User: The target is a Bacteroidota dinitrogenase iron-molybdenum cofactor biosynthesis domain-containing protein: MKKRVAIPVTNEQLSEFFGECNHYEIFGIDGKIVDRERMSLPAGTTTSELPGWLEEMGITDVITFRVNPKIIHLFASKKVNLFVGVPVNSPEVLIEEYLQGKLESDEKIIREITYSTKKIDV

The starting nanobody is: QVQLVESGGGLVQAGGSLRLSCAASGSSFRYAWMGWYRQAPGKQRELVAAILGPVLIDYADSVKGRFTLSRDNAKNTVYLQMNSLKPEDTAVYYCNVRRYDSYWGQGTQVTVSS

Predicted starting complex, target first:
Amino acid sequence: MKKRVAIPVTNEQLSEFFGECNHYEIFGIDGKIVDRERMSLPAGTTTSELPGWLEEMGITDVITFRVNPKIIHLFASKKVNLFVGVPVNSPEVLIEEYLQGKLESDEKIIREITYSTKKIDV
Amino acid sequence: QVQLVESGGGLVQAGGSLRLSCAASGSSFRYAWMGWYRQAPGKQRELVAAILGPVLIDYADSVKGRFTLSRDNAKNTVYLQMNSLKPEDTAVYYCNVRRYDSYWGQGTQVTVSS
Repeated sequence: MKKRVAIPVTNEQLSEFFGECNHYEIFGIDGKIVDRERMSLPAGTTTSELPGWLEEMGITDVITFRVNPKIIHLFASKKVNLFVGVPVNSPEVLIEEYLQGKLESDEKIIREITYSTKKIDV
Repeated sequence: QVQLVESGGGLVQAGGSLRLSCAASGSSFRYAWMGWYRQAPGKQRELVAAILGPVLIDYADSVKGRFTLSRDNAKNTVYLQMNSLKPEDTAVYYCNVRRYDSYWGQGTQVTVSS
């Protein structure tokens, strides 16, 4: 099964907040990495529009550390798998963990995002 | 290979209750996305309720206060308790589990008569 995995990147690392990144690194996967490309965010696109945009671009998976619960909800209606709370690391490390089936969402970060009194703007 | 077993649908009169179950086999989905979607004839599939890991993500506005999603991690099962059912709730209800791949149940018919 082919995958197109998007990683939001800031300063060569997974962005701390989903909607605040310099670009997306996109990895094409067909049992192994078969493609890698860089994709810029469209000018003027709001964070709420990103889940639909990523689905439209054929993205199958998105790796995130922190992400607004409203945005998680928007992904619920899309054909896009979302990982939440993945520790910040380089795209190369993260995609290798993905290929090995070791990448998982993190319960502590999900609880923190959901039950925090502080608004997460991404 | 993941398999989903849905149960609990059927015919019920308005105001009645049903409890849907979805048991997942093949691997643990403790930290996975699990939820229920529904599709009425001629309409697009819509989210009913979902949970990501230990945390409820949300309910559709149309079911808030009437439907309750719960999860039994030991049985790898999610439940949808549907109370105060309305004819508008008539649809095929699908269980969905997501991790690296997205898995869908075959669907279970819920029909609510006036």

Where does it sit?

Expert: Numbering each chain sequentially, CDR1 and CDR2 meet the target's helical residues I72, H73, A76, E107 and I110, while CDR3 reaches its K3, N81, F83 and E104. All structures and binding outcomes here are computed, not measured.

User: If the binder substitution R98V were made, would binding suffer?

Expert: Yes, predicted binding suffers greatly. This CDR3 arginine hydrogen-bonds to the target backbone at F75, A76 and K78, and the mutant has no reliable pose. Valine's short, nonpolar side chain probably cannot replace those bonds.

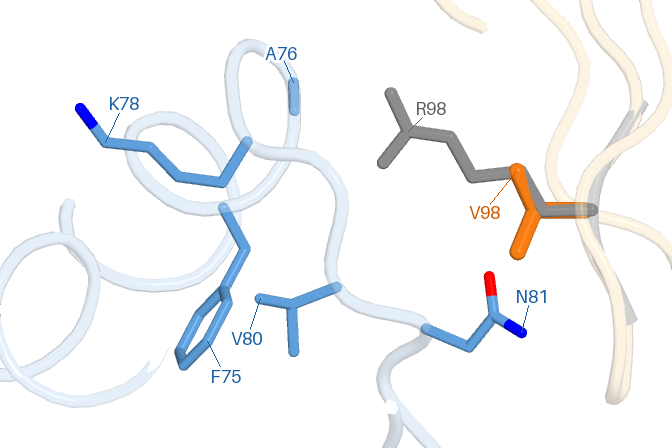
R98V laid onto the parent's pose near target F75, A76 and K78, with the old side chain gray, the new orange and target residues blue. Each close-up shows one of several predicted models, with close polar atoms joined by dashes; the description keeps to bonds found in a majority of the models.

User: How would a binder carrying D101Y fare?

Expert: Likely far worse than the parent. D101 in CDR3 forms a salt bridge with target K3, and with tyrosine no convincing complex emerges. Lost charge or added bulk could be responsible.

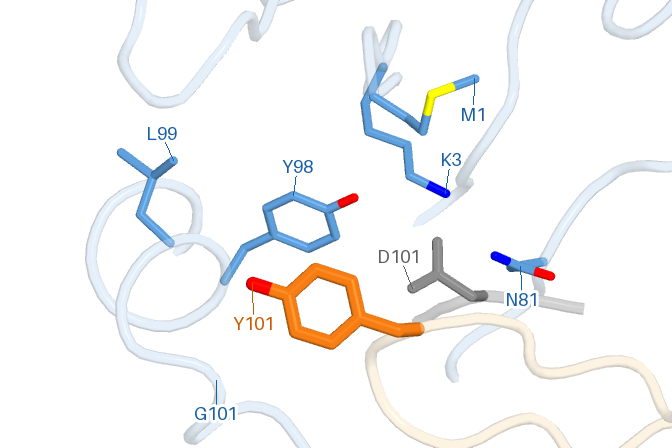
D101Y near target M1, K3 and N81.

User: With Y31R and L52F, would the complex be more or less stable?

Expert: More stable, by prediction. In CDR1, R31 trades tyrosine's contact with target E107 for a salt bridge to E104. In CDR2, F52 keeps target I110 and exchanges V84 for S105 and E107. A positive charge plausibly suits this acidic stretch, though neither substitution is isolated. This mutant becomes the parent.

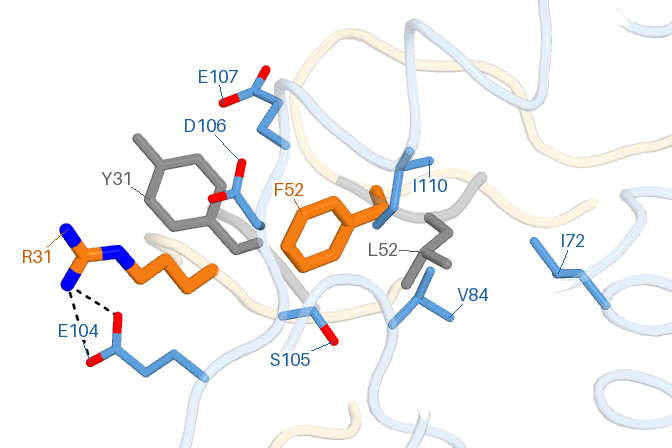
Y31R and L52F near target V84, E104, E107 and I110.

User: Would D58T hurt binding?

Expert: No, predicted binding improves. The CDR2 aspartate simply rests against target H73, whereas threonine hydrogen-bonds to it and also touches A76. Its hydroxyl and methyl seem to suit this partly polar helix face. T58 is carried forward.

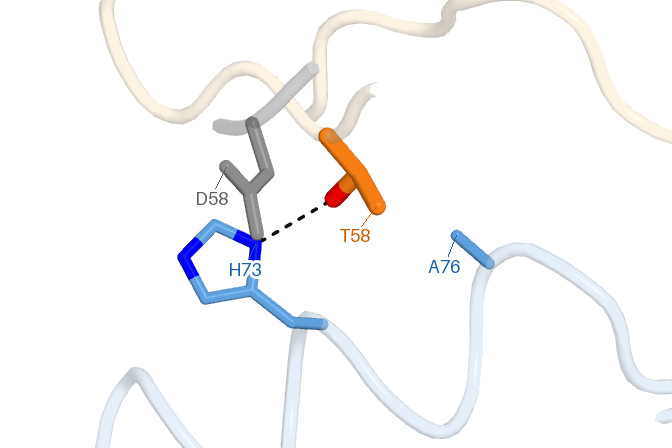
D58T beside target H73 and A76.

User: How would P54N with L56Y compare?

Expert: Likely better than the parent. In CDR2, N54 gives up proline's contacts with target I110 and R111 but hydrogen-bonds to E107. Y56 retains leucine's contacts with target I72, H73 and T114, and adds P69, including a hydrogen bond to its backbone. Either new bond may help, and both substitutions join the parent.

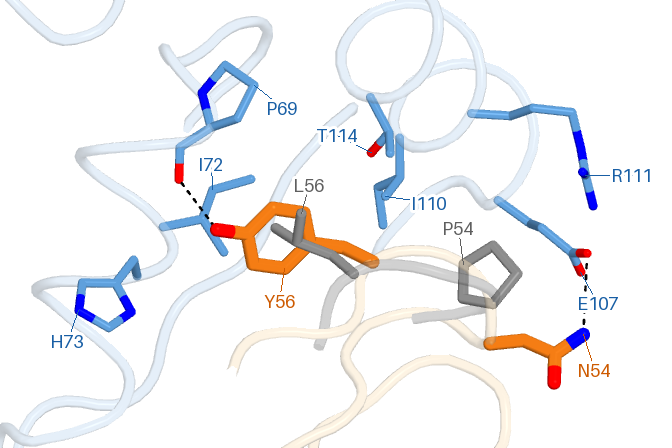
P54N and L56Y near target P69, I72, H73 and E107.

User: Would V55N with Y56I make the complex more or less stable?

Expert: Less stable, as modelled. V55 in CDR2 nestles among target E107, I110, R111, T114 and Y115, while asparagine only grazes R111 and T114. I56 touches target I72 and I110 but loses the P69 bond. Both losses could contribute.

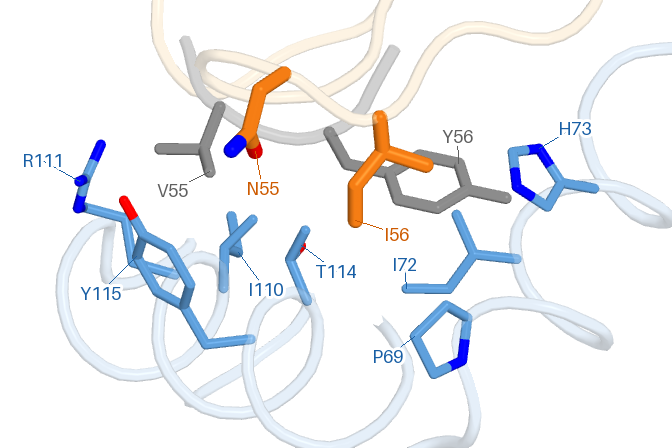
V55N and Y56I near target P69, I72, R111 and T114.

User: If F52L restored the leucine, would binding suffer?

Expert: No, it is expected to hold steady. In the parent, F52 touches target L82, V84 and I110, and leucine keeps the last two. This greasy patch apparently does not require a ring. The parent keeps F52.

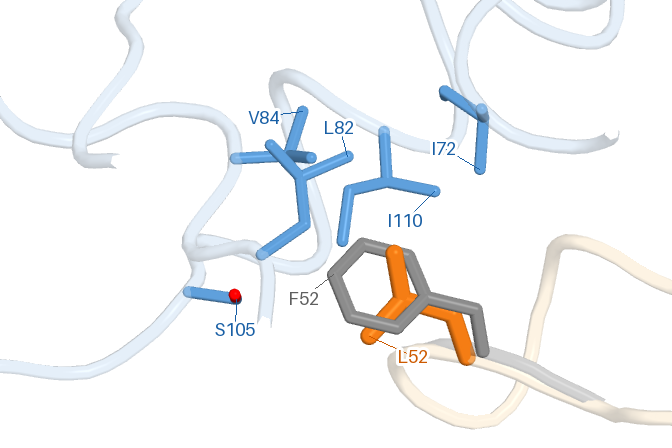
F52L beside target L82, V84 and I110.

User: How would the binder fare with F52H and Y100R?

Expert: Likely far worse, with no dependable pose. Y100 in CDR3 lies against target F83, Y98, G101 and L103 and hydrogen-bonds to the L103 backbone. Both substitutions put more polar groups on largely hydrophobic surfaces, so either might be the cause.

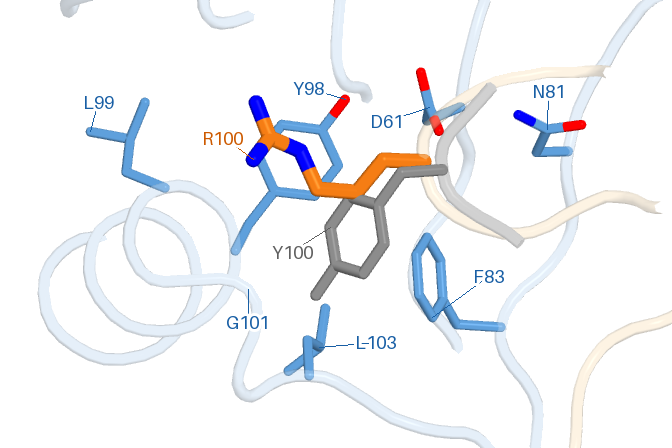
Y100R near target F83, Y98 and L103.

User: What would R30L with F52L do to the complex's stability?

Expert: It is predicted to be about equally stable. In CDR1, R30's salt bridge to target E107 disappears, and L30 finds no lasting partner. L52 again holds target V84 and I110. That bridge looks dispensable, and the parent stays.

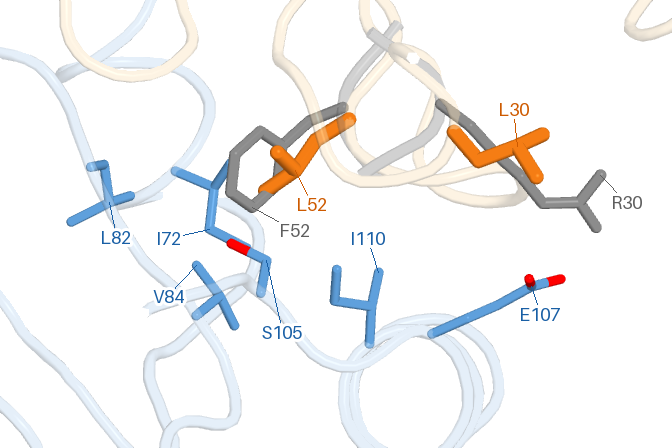
R30L and F52L near target V84, E107 and I110.

User: Would R99S weaken binding?

Expert: No, computed binding stays level. Serine loses this CDR3 arginine's salt bridge with target E104 but preserves the bond from its own backbone to target N81. The main chain may matter more here. The parent is unchanged.

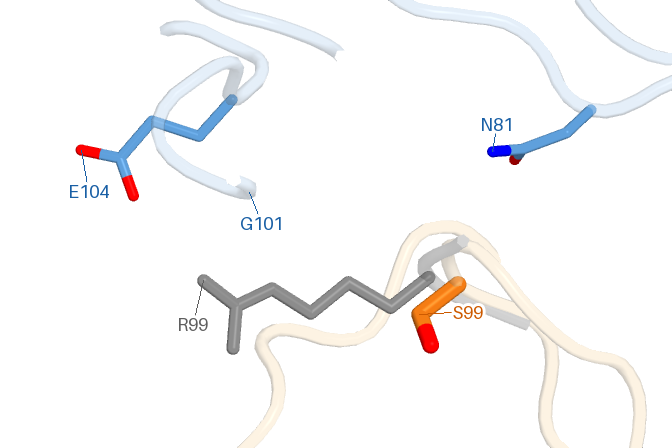
R99S near target N81 and E104.

User: Where would V55D with Y56L stand?

Expert: Likely far below the parent. D55 hydrogen-bonds to target Y115 but abandons valine's other contacts. L56 keeps target I72 and H73 while losing P69 and T114. Thinner packing and an acid near target E107 are plausible causes that this pair cannot separate.

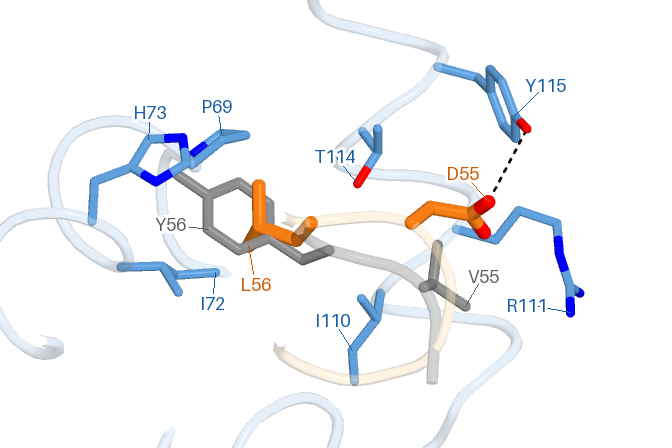
V55D and Y56L near target P69, I72, H73 and Y115.

User: More or less stable with R31S and N54E?

Expert: About equally stable, by prediction. S31 swaps the salt bridge to target E104 for a hydrogen bond to the S105 backbone. E54, replacing the asparagine bonded to target E107, forms a salt bridge with R111 but sits near E107's like charge. Gains and losses may cancel, and neither substitution is kept.

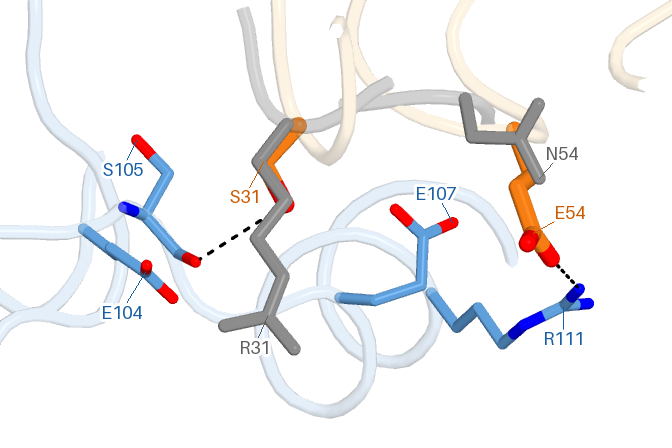
R31S and N54E near target E104, S105, E107 and R111.

User: If Y56W and R99L were made, would binding suffer?

Expert: Yes, predicted binding drops. Tryptophan covers the same target residues as tyrosine but lacks the P69 hydrogen bond. L99 keeps its backbone bond to target N81 and loses the E104 bridge. Since R99S tolerates that loss, suspicion falls on W56, though leucine could have its own cost.

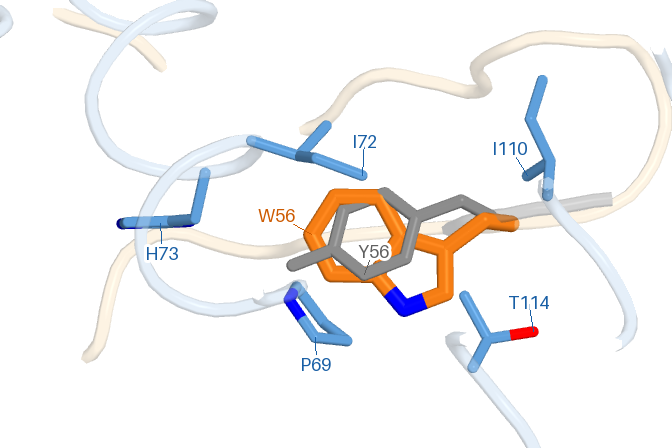
Y56W near target P69, I72, H73 and T114.

User: How would a binder with R31H and V55E do?

Expert: Likely worse than the parent. H31 still touches target E104, without the salt bridge. E55 pairs with target R111 but approaches negatively charged E107 and loses I110, T114 and Y115. The new bridge apparently cannot offset the combined losses.

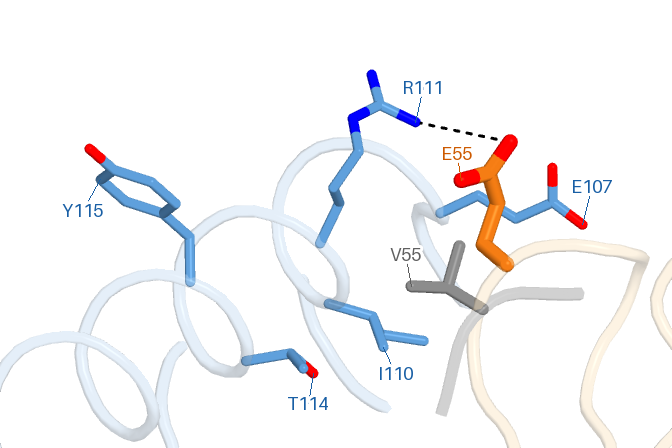
V55E near target E107, R111 and Y115.

User: And would V55M alone make the complex more or less stable?

Expert: Less stable, as computed. Methionine retains target R111 and Y115 but loses E107, I110 and T114. Hydrophobicity alone therefore seems insufficient, and valine's compact, branched shape probably fits this helix better.

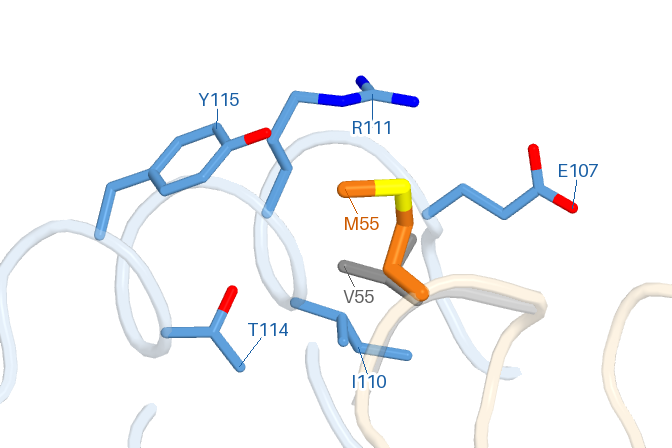
V55M near target I110, R111, T114 and Y115.

User: Would R99L with Y100I cost any binding?

Expert: Yes, a large loss is predicted. L99 again keeps its backbone bond to target N81 without the E104 bridge. I100 merely brushes target K3 and N81, forfeiting tyrosine's hydrogen bonds and its contacts with F83, Y98, G101 and L103. The missing ring is the likelier cause, though it is not isolated.

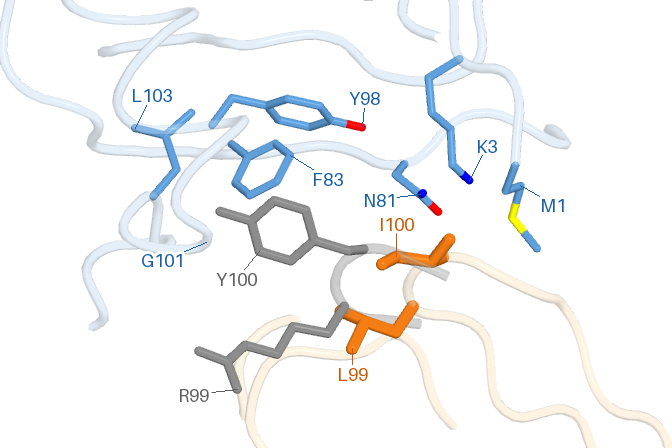
R99L and Y100I near target K3, N81, F83 and L103.

User: How would the binder fare with R98Q?

Expert: Likely better than the parent. Glutamine exchanges arginine's bonds to the target backbone at A76 and K78 for a hydrogen bond to K79 and contact with N81. Binder W33 also gains a bond to the target's L82 backbone. A neutral amide may sit more comfortably beside lysine while still hydrogen-bonding, which valine cannot do. Q98 is kept.

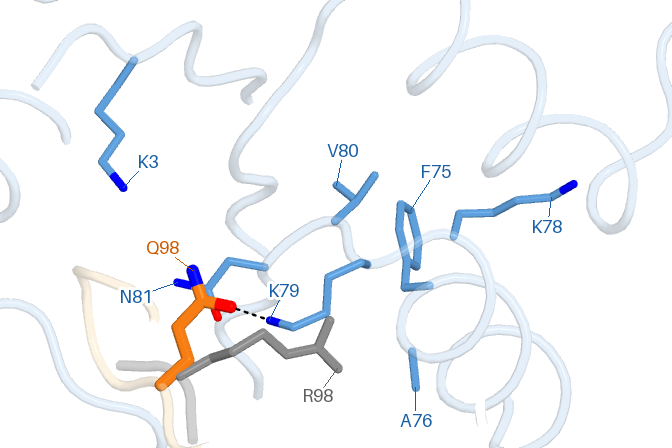
R98Q near target A76, K78, K79 and N81.

User: Which design is best overall?

Expert: The one carrying Y31R, L52F, P54N, L56Y, D58T and R98Q, which has a confidently modelled interface and is predicted to bind far better than the start: QVQLVESGGGLVQAGGSLRLSCAASGSSFRRAWMGWYRQAPGKQRELVAAIFGNVYITYADSVKGRFTLSRDNAKNTVYLQMNSLKPEDTAVYYCNVQRYDSYWGQGTQVTVSS

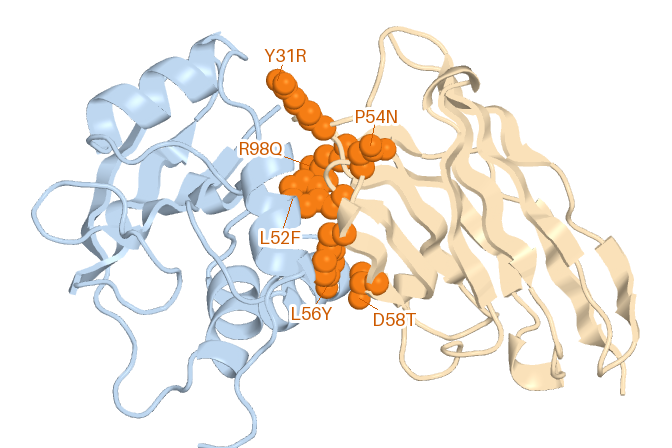
The final complex, with the target pale blue, the binder pale orange and side chains that differ from the start as orange spheres.

User: So what does this target want from a binder?

Expert: In CDR3, the predictions favor glutamine at 98 beside target K79, tyrosine at 100 against target F83, Y98 and L103, and aspartate at 101 opposite target K3. In CDR2, they favor phenylalanine or leucine at 52 over target V84 and I110, compact valine at 55 against the helix bearing target R111 and T114, tyrosine at 56 reaching target P69, and threonine at 58 bonding to target H73.

Binder positions 30, 31, 54 and 99 look more forgiving, as each can change in some mutant without a predicted loss. The predictions argue against valine at 98, tyrosine at 101 and methionine at 55. They also disfavor polar or acidic residues at 55 and replacing either tyrosine at 56 or 100, though that evidence comes only from paired substitutions.